Scientist: A lone tyrosine sits on a strand beside lysine-rich helices, the only aromatic residue at this site on the bacterial mRNA interferase YafQ.

The target sequence is: MLKPIYTRQFAKDLKKMQKPGKSPKKIKNIMDDLVNEIPLDVKHRDHKLIGYYKGRRECHVEADWLLIYKATEKEIIFERTGTHSDLFD

The starting minibinder is: SMEKENLKMFKKLPSKKKEMVLFVAIAANEEIFDSDEEYQSFLKGAKSKDDEVKIQTFIDLISKVKNDFSSKIFSDFLKFVKFFLEIFKDN

Predicted starting complex, target first:
Amino acid sequence: MLKPIYTRQFAKDLKKMQKPGKSPKKIKNIMDDLVNEIPLDVKHRDHKLIGYYKGRRECHVEADWLLIYKATEKEIIFERTGTHSDLFD
Amino acid sequence: SMEKENLKMFKKLPSKKKEMVLFVAIAANEEIFDSDEEYQSFLKGAKSKDDEVKIQTFIDLISKVKNDFSSKIFSDFLKFVKFFLEIFKDN
Repeated sequence: MLKPIYTRQFAKDLKKMQKPGKSPKKIKNIMDDLVNEIPLDVKHRDHKLIGYYKGRRECHVEADWLLIYKATEKEIIFERTGTHSDLFD
Repeated sequence: SMEKENLKMFKKLPSKKKEMVLFVAIAANEEIFDSDEEYQSFLKGAKSKDDEVKIQTFIDLISKVKNDFSSKIFSDFLKFVKFFLEIFKDN
């Protein structure tokens, strides 16, 4: 079980994603699995990032709702969440 | 009321999760604070080892937004806090 850490930017990103149809349970379930080191369902397309986010991973809460995180041996840092446009533009 | 429900949910959290909820609520809403000194004071309450201080910090944060801002800003703030509380309530 990893120690979860939330960045200031992640907090702001969550506030922006508070929209009709965006369920906290969807991101909660994914975050719980990640904290407990349970492999995500393949539909969430969990993978390593390159470039600016090298060393981080990305998964899909929904088709255009992304979660960017970094895991170490003991910690998981939830760094960003949002649309592809918000995170990569 | 959502204010009362949020407080009930917050009180049930383990101390570490109380700290995380307070941090997110404070950091996502930096614009509500009158100064960096006030912002840091709320963060200090969030990091307290005493859960009663964390609970009072949560109450003070809610009261600040309720008293100092419009009813729309307060409602939006409560909805955000509820959204994040739901992430932690069963963990």

What kind of evidence do we have?

Colleague: Every structure is a prediction, and every binding outcome is inferred from those structures, not measured. Each step mutates the binder and is compared with the parent sequence, the best design so far.

Scientist: What comes of lysine in place of loop residue Glu30, with proline in place of Phe83 in helix 5?

Colleague: The start has no reliable pose, so their original contacts are unknown. Predicted binding is reduced. The pose remains uncertain, though proline may well disrupt the helix.

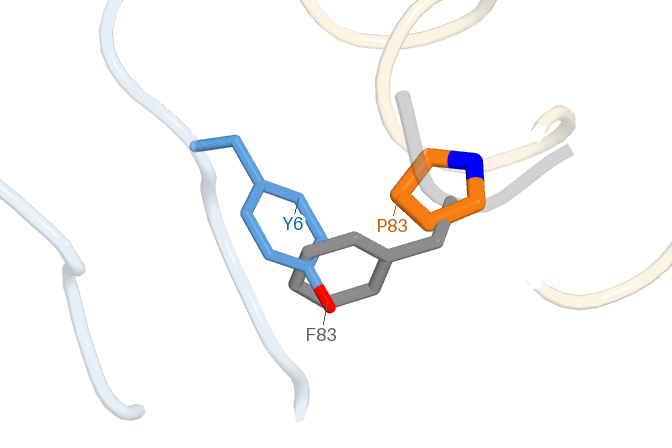
Proline in place of Phe83 near target Tyr6, with the old binder overlaid on the new pose, the old side chain gray, the new one orange and target residues blue. Each close-up shows one of several predicted models, with close polar atoms joined by dashes; some don't hold up in repeat predictions, and the text doesn't count them.

Scientist: And methionine in place of Asp90, in the binder's tail?

Colleague: The aspartate has no known partner, and the mutation is predicted to be neutral. Methionine lies against target Lys28 and Asp32, apparently to little benefit, so it is not kept.

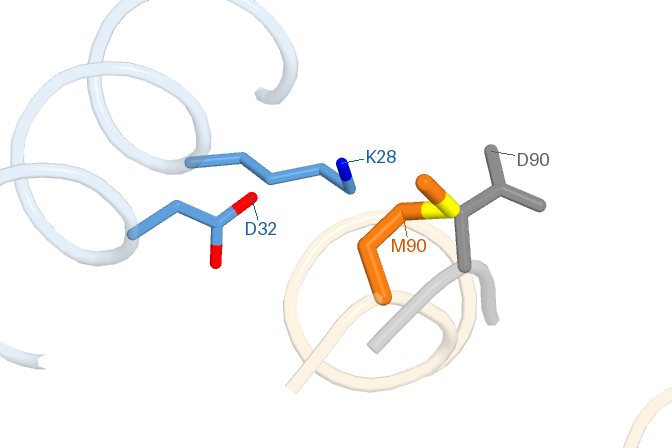
Methionine in place of Asp90, with target Lys28 and Asp32.

Scientist: Next door, what about arginine in place of Asn91?

Colleague: Again the old contacts are unknown. Predicted binding is essentially unchanged, and the parent sequence stays. Arginine finds no lasting partner on the target, which may be why.

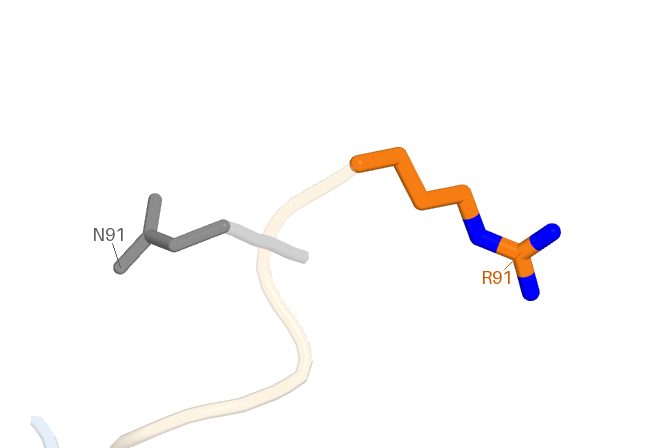
Arginine in place of Asn91, with the old binder overlaid on the new pose.

Scientist: Take glutamate in place of Tyr39 in helix 3, with aspartate in place of Phe83 and tyrosine in place of Glu86 in helix 5.

Colleague: None has established contacts beforehand. The modelled interaction gets weaker. There is still no dependable pose to explain why.

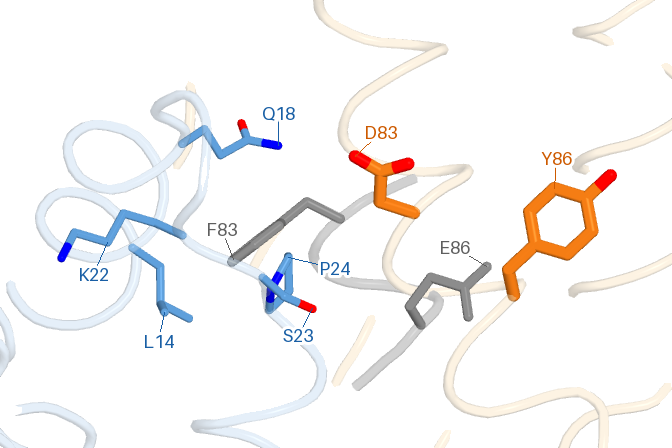
Aspartate in place of Phe83 and tyrosine in place of Glu86, with target Leu14, Gln18 and Pro24.

Scientist: What about glutamate in place of Lys4 in helix 1, alanine in place of Met20 in helix 2, and aspartate in place of Glu86?

Colleague: Their earlier contacts are also unknown. This step brings a large predicted gain and becomes the parent sequence. Ala20 rests against target Tyr6 and Asp86 against target Pro24, while Glu4 makes no steady contact. The shorter side chains may let helices 2 and 5 approach more closely, but no single mutation can take the credit.

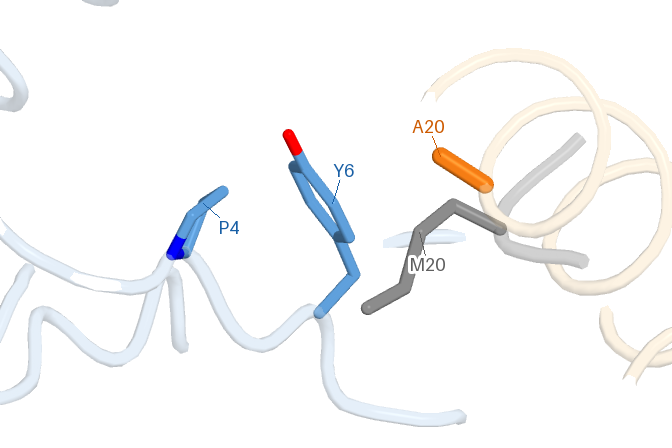
Alanine in place of Met20, with target Pro4 and Tyr6.

Scientist: How does leucine in place of Tyr39 fare?

Colleague: The tyrosine only grazes target Arg8. Predicted binding is greatly reduced, and the binder loses its defined pose. So light a contact hardly explains that; perhaps the ring supports the binder's own fold.

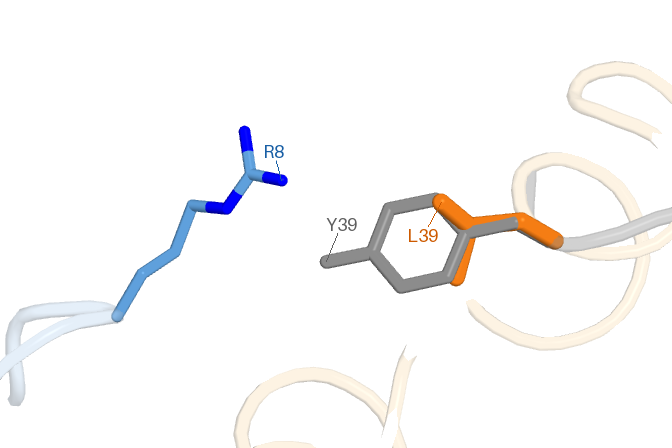
Leucine in place of Tyr39, overlaid on the earlier pose near target Arg8.

Scientist: Suppose we put glutamate in place of Phe23, serine in place of Asn29 and glutamine in place of Phe80.

Colleague: Phe23, in helix 2, covers target Tyr6, Thr7 and Arg8. Loop residue Asn29 hydrogen-bonds to target Lys15, which Phe80 touches from helix 5. Together the mutations are predicted to be strongly deleterious. No reliable pose remains, plausibly because polar side chains cannot replace the broad packing surfaces of the rings.

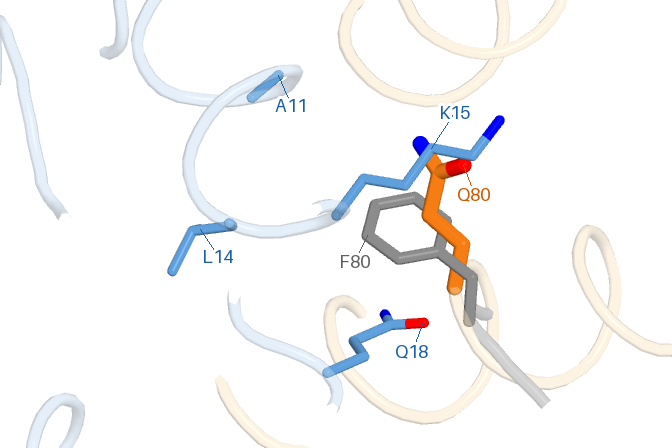
Glutamine in place of Phe80, with target Ala11, Leu14, Lys15 and Gln18.

Scientist: And glutamate in place of Ala28, with methionine in place of Phe80?

Colleague: Ala28, in helix 2, sits against target Ala11 and Lys15, and Phe80 shares that lysine. The modelled interaction gets much weaker. Met80 still meets the lysine, while Glu28 touches target Ala11 and Lys12 and forms a salt bridge with Arg8. Binder Glu30 loses its bridge to target Lys12, so the new acid may be displacing useful pairings.

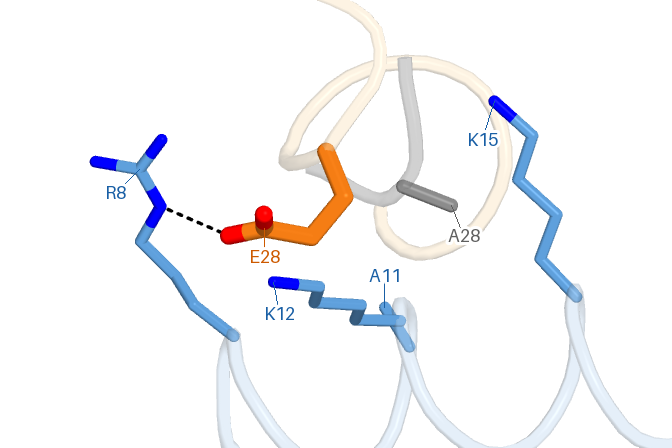
Glutamate in place of Ala28, with target Arg8, Ala11, Lys12 and Lys15.

Scientist: What does tyrosine in place of Phe83 do?

Colleague: The phenylalanine contacts target Leu14, Gln18 and Pro24. The mutation is predicted to destabilize the complex. Tyrosine keeps those contacts and hydrogen-bonds to the backbone of target Lys22, but a backbone hydrogen bond between binder Ile87 and target Lys28 disappears. Accommodating the hydroxyl may cost more than its bond returns.

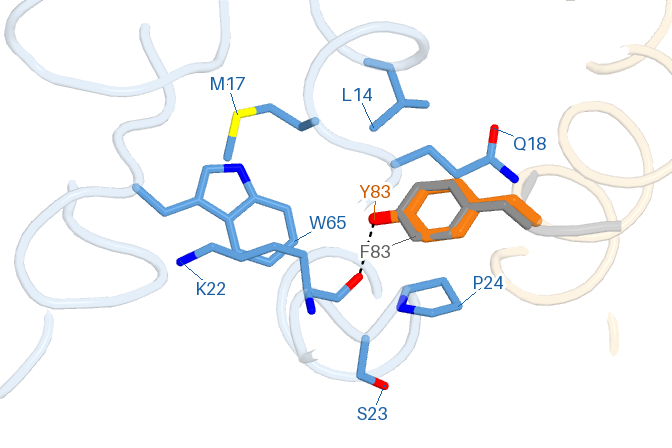
Tyrosine in place of Phe83, with target Leu14, Gln18, Lys22 and Pro24.

Scientist: How about serine in place of Pro14?

Colleague: That loop proline has no steady contact with the target. Predicted binding is greatly improved, making this the parent sequence. Serine has no steady contact either, but binder Lys17 now forms a salt bridge with target Asp32, Phe83 reaches target Met17, and Phe88 reaches target Met31. Backbone hydrogen bonds to target Gln18 and Lys28 are lost. A more flexible loop may let the helices settle differently.

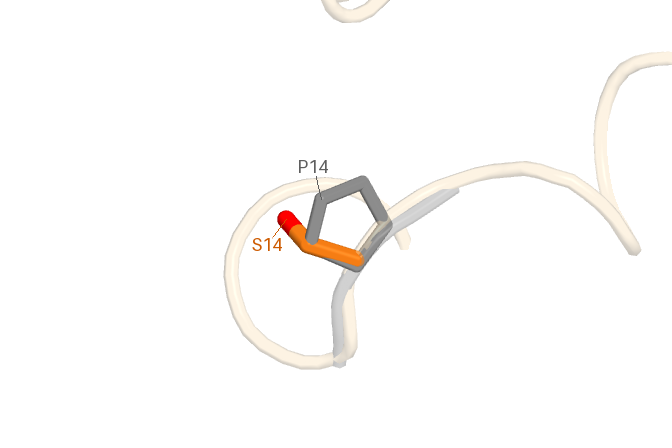
Serine in place of Pro14, with no target residue close enough to draw.

Scientist: Then glycine in place of Lys17 in helix 2, and methionine in place of Phe84 in helix 5?

Colleague: Lys17 has that bridge to target Asp32, and Phe84 leans on target Leu14 and Lys15. The modelled interaction gets stronger, and both mutations are carried forward. Neither new residue holds a target contact, and binder Phe83 leaves target Leu14 and Met17, while Asn91 gains a hydrogen bond to target Asp32. These contacts do not readily explain the gain.

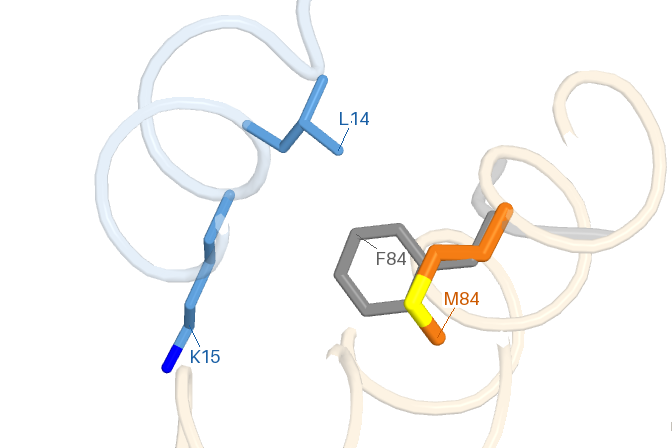
Methionine in place of Phe84, with target Leu14 and Lys15.

Scientist: Consider leucine in place of Glu31, with asparagine in place of both Asp86 and Lys89.

Colleague: Loop residue Glu31 pairs with target Lys15, and Asp86 touches target Pro24. Lys89, in the tail, lies against target Lys28 and shares a backbone hydrogen bond with it. There is a large predicted loss, with no trustworthy pose. Removing acids from beside such a basic surface is a plausible cause, though the mutations are not separated.

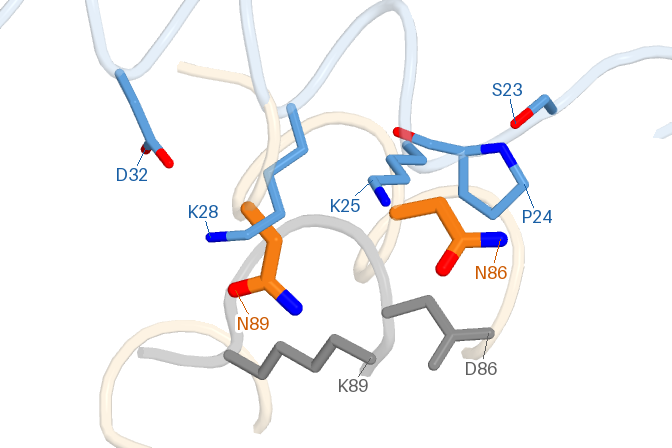
Asparagine in place of Asp86 and Lys89, overlaid on the earlier pose with target Pro24, Lys25, Lys28 and Asp32.

Scientist: What happens with methionine in place of Ile87 and arginine in place of Phe88, both in helix 5?

Colleague: Ile87 nestles among target Leu14, Pro24 and Ile27, and Phe88 meets target Tyr6. The pair is predicted to destabilize the complex severely. Met87 keeps its neighbours and adds target Met31, and Arg88 hydrogen-bonds to the tyrosine, but binder Asn91 loses its bonds to target Lys28 and Asp32. Longer side chains, one of them charged, may fit this nonpolar patch poorly.

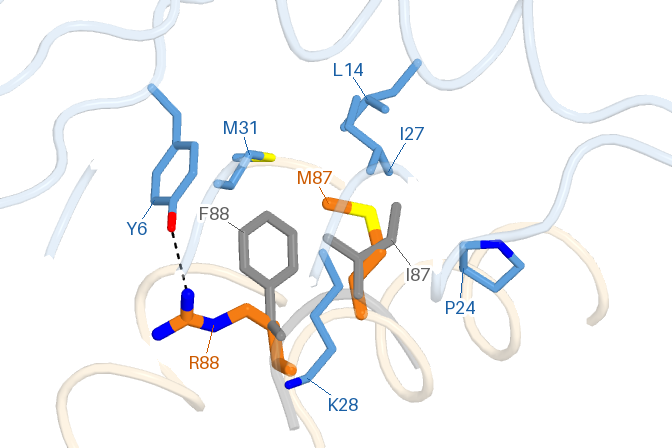
Methionine in place of Ile87 and arginine in place of Phe88, with target Tyr6, Leu14, Pro24, Ile27 and Met31.

Scientist: And aspartate in place of Phe80, tyrosine in place of Ile87 and tryptophan in place of Phe88?

Colleague: Phe80 now lies along target Lys15 and Gln18, and the other two sit as just described. Predicted binding is sharply reduced. The pose becomes uncertain, perhaps through crowding by the larger rings or lost packing at position 80.

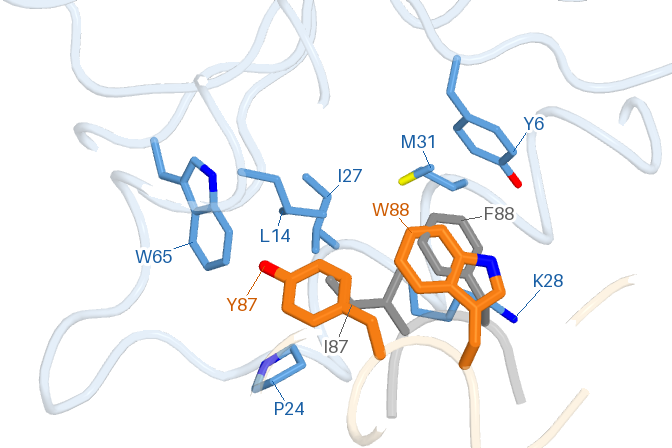
Tyrosine in place of Ile87 and tryptophan in place of Phe88, with target Tyr6, Leu14, Pro24 and Ile27.

Scientist: What of isoleucine in place of Val24, glutamate in place of Ala28 and methionine in place of Ile87?

Colleague: Val24, in helix 2, touches target Ala11, Ala28 meets target Ala11 and Lys15, and Ile87 occupies its nonpolar patch. The result is a large predicted loss. Each new side chain reaches more of the target, and Glu28 forms a salt bridge with Lys15. However, binder Asn29 lets go of that lysine and Phe23 leaves target Arg8, suggesting that added bulk displaces neighbours.

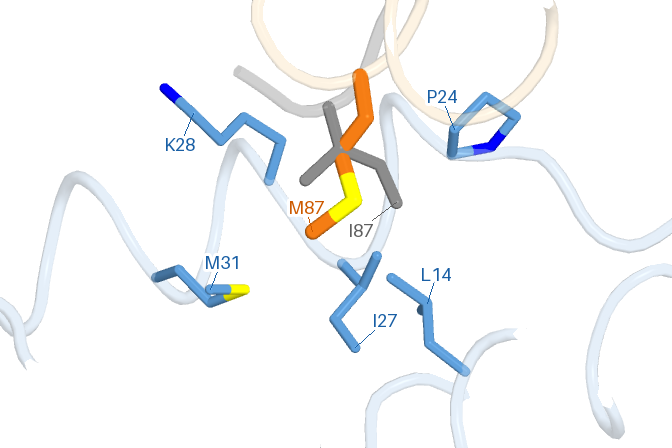
Methionine in place of Ile87, with target Leu14, Pro24, Ile27, Lys28 and Met31.

Scientist: How about tryptophan in place of both Phe23 and Phe80, with valine in place of Ala28?

Colleague: Phe23 spans target Tyr6 to Arg8, while Ala28 and Phe80 both touch target Lys15. The modelled interaction gets far weaker. Trp23 keeps the same partners, Val28 adds target Lys12, and Trp80 loses target Gln18. Binder Glu30 and Glu31 lose their salt bridges to target Lys12 and Lys15, possibly because bulkier residues hold the loop away.

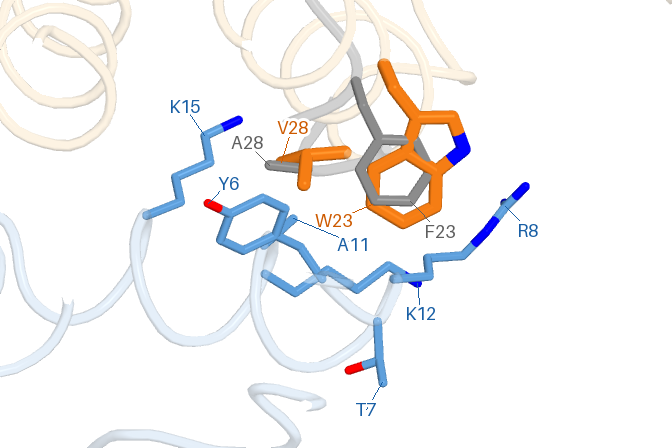
Tryptophan in place of Phe23 and valine in place of Ala28, with target Tyr6, Arg8, Ala11, Lys12 and Lys15.

Scientist: Take tryptophan in place of Ala28, aspartate in place of Asn29 and tyrosine in place of Asn91.

Colleague: Ala28 and Asn29 both contact target Lys15, and Asn91 hydrogen-bonds to target Lys28 and Asp32. This step is predicted to be highly deleterious. Trp28 packs against Lys15 with a backbone hydrogen bond, and Asp29 forms a salt bridge to it, but binder Glu31 loses its own. Tyr91 merely brushes the target. The new pairings seem a poor trade for the old.

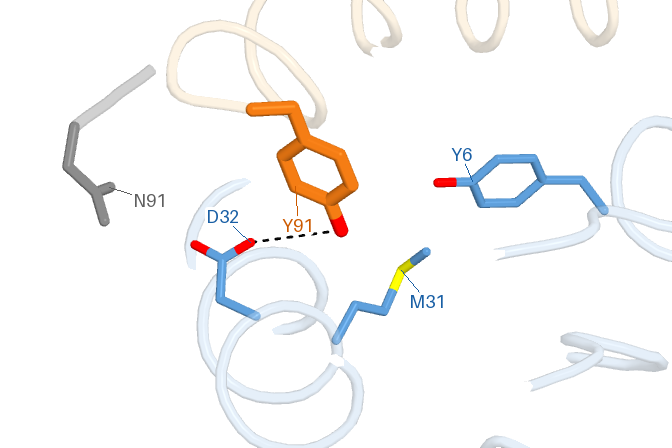
Tyrosine in place of Asn91 near target Tyr6, Met31 and Asp32, with the old binder overlaid on the new pose.

Scientist: What does glutamate in place of Ala28 do alone?

Colleague: The alanine sits against target Ala11 and Lys15, as before. Predicted binding is greatly reduced. Glutamate keeps both contacts, but binder Asn29 loses target Lys15 and Glu30 loses its bridge to target Lys12. Since valine and tryptophan here also accompany large losses, limited room is a likelier reason than charge alone.

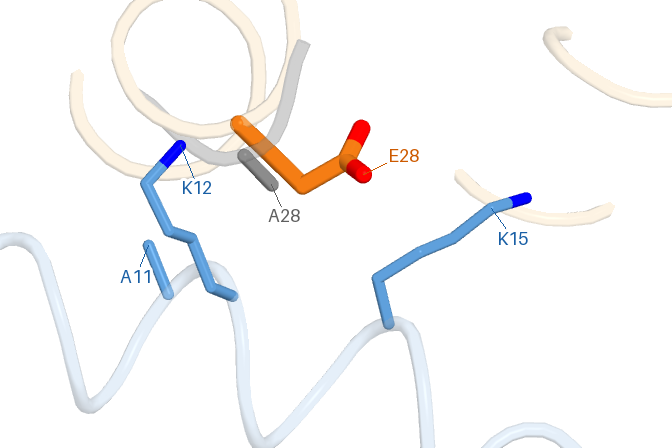
Glutamate in place of Ala28, with target Ala11, Lys12 and Lys15.

Scientist: And arginine in place of Lys89?

Colleague: Lys89 has its packing and backbone hydrogen bond with target Lys28. The mutation is predicted to be neutral and is not kept. Arginine preserves both interactions, probably because they do not depend on the side chain's tip, although binder Asn91 loses its bond to target Asp32.

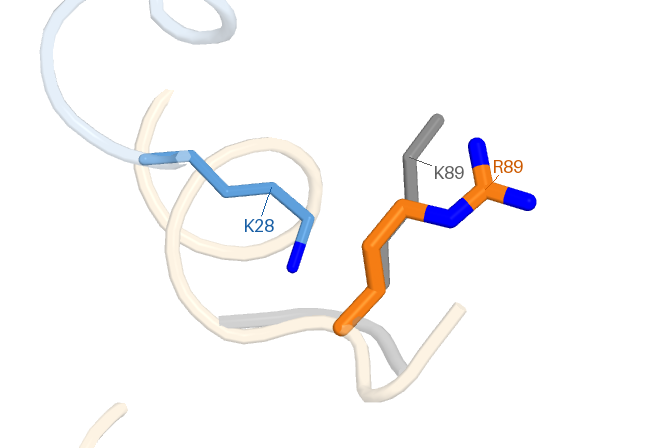
Arginine in place of Lys89, with target Lys28.

Scientist: Which design ranks best overall?

Colleague: The one carrying Glu4, Ser14, Gly17, Ala20, Met84 and Asp86. Its predicted binding is greatly improved over the start, and its interface is modelled with confidence.

Its sequence is: SMEEENLKMFKKLSSKGKEAVLFVAIAANEEIFDSDEEYQSFLKGAKSKDDEVKIQTFIDLISKVKNDFSSKIFSDFLKFVKFMLDIFKDN

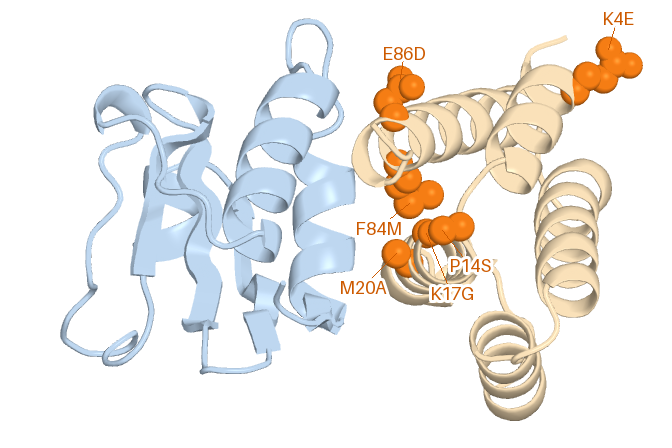
The whole final complex, with the target pale blue, the binder pale orange and side chains that differ from the start as orange spheres.

Scientist: So what does this target want from a binder?

Colleague: The predictions favor two closely fitting helices with polar residues alongside. On helix 2, that means Phe23 across target Tyr6 to Arg8, with compact nonpolar residues at 20, 24, 27 and especially 28. In the following loop, they favor Asn29 hydrogen-bonding to target Lys15, and acids at 30 and 31 facing target Arg8, Lys12 and Lys15.

On helix 5, they favor phenylalanines at 80, 83 and 88, Asp86 beside target Pro24, and Ile87 among target Leu14, Pro24 and Ile27. The tail hydrogen-bonds to target Lys28 and Asp32 and accepts lysine or arginine at 89. Many of these preferences rest on grouped mutations. Single mutations support Ala28 and Phe83, along with Ser14 and Tyr39, which have little or no target contact.

The predictions disfavor bulk at 28, a hydroxyl on the ring at 83, and combinations that strip away the acids or make the interface phenylalanines larger or polar. An added contact often comes with weaker predicted binding when existing ones are lost around it.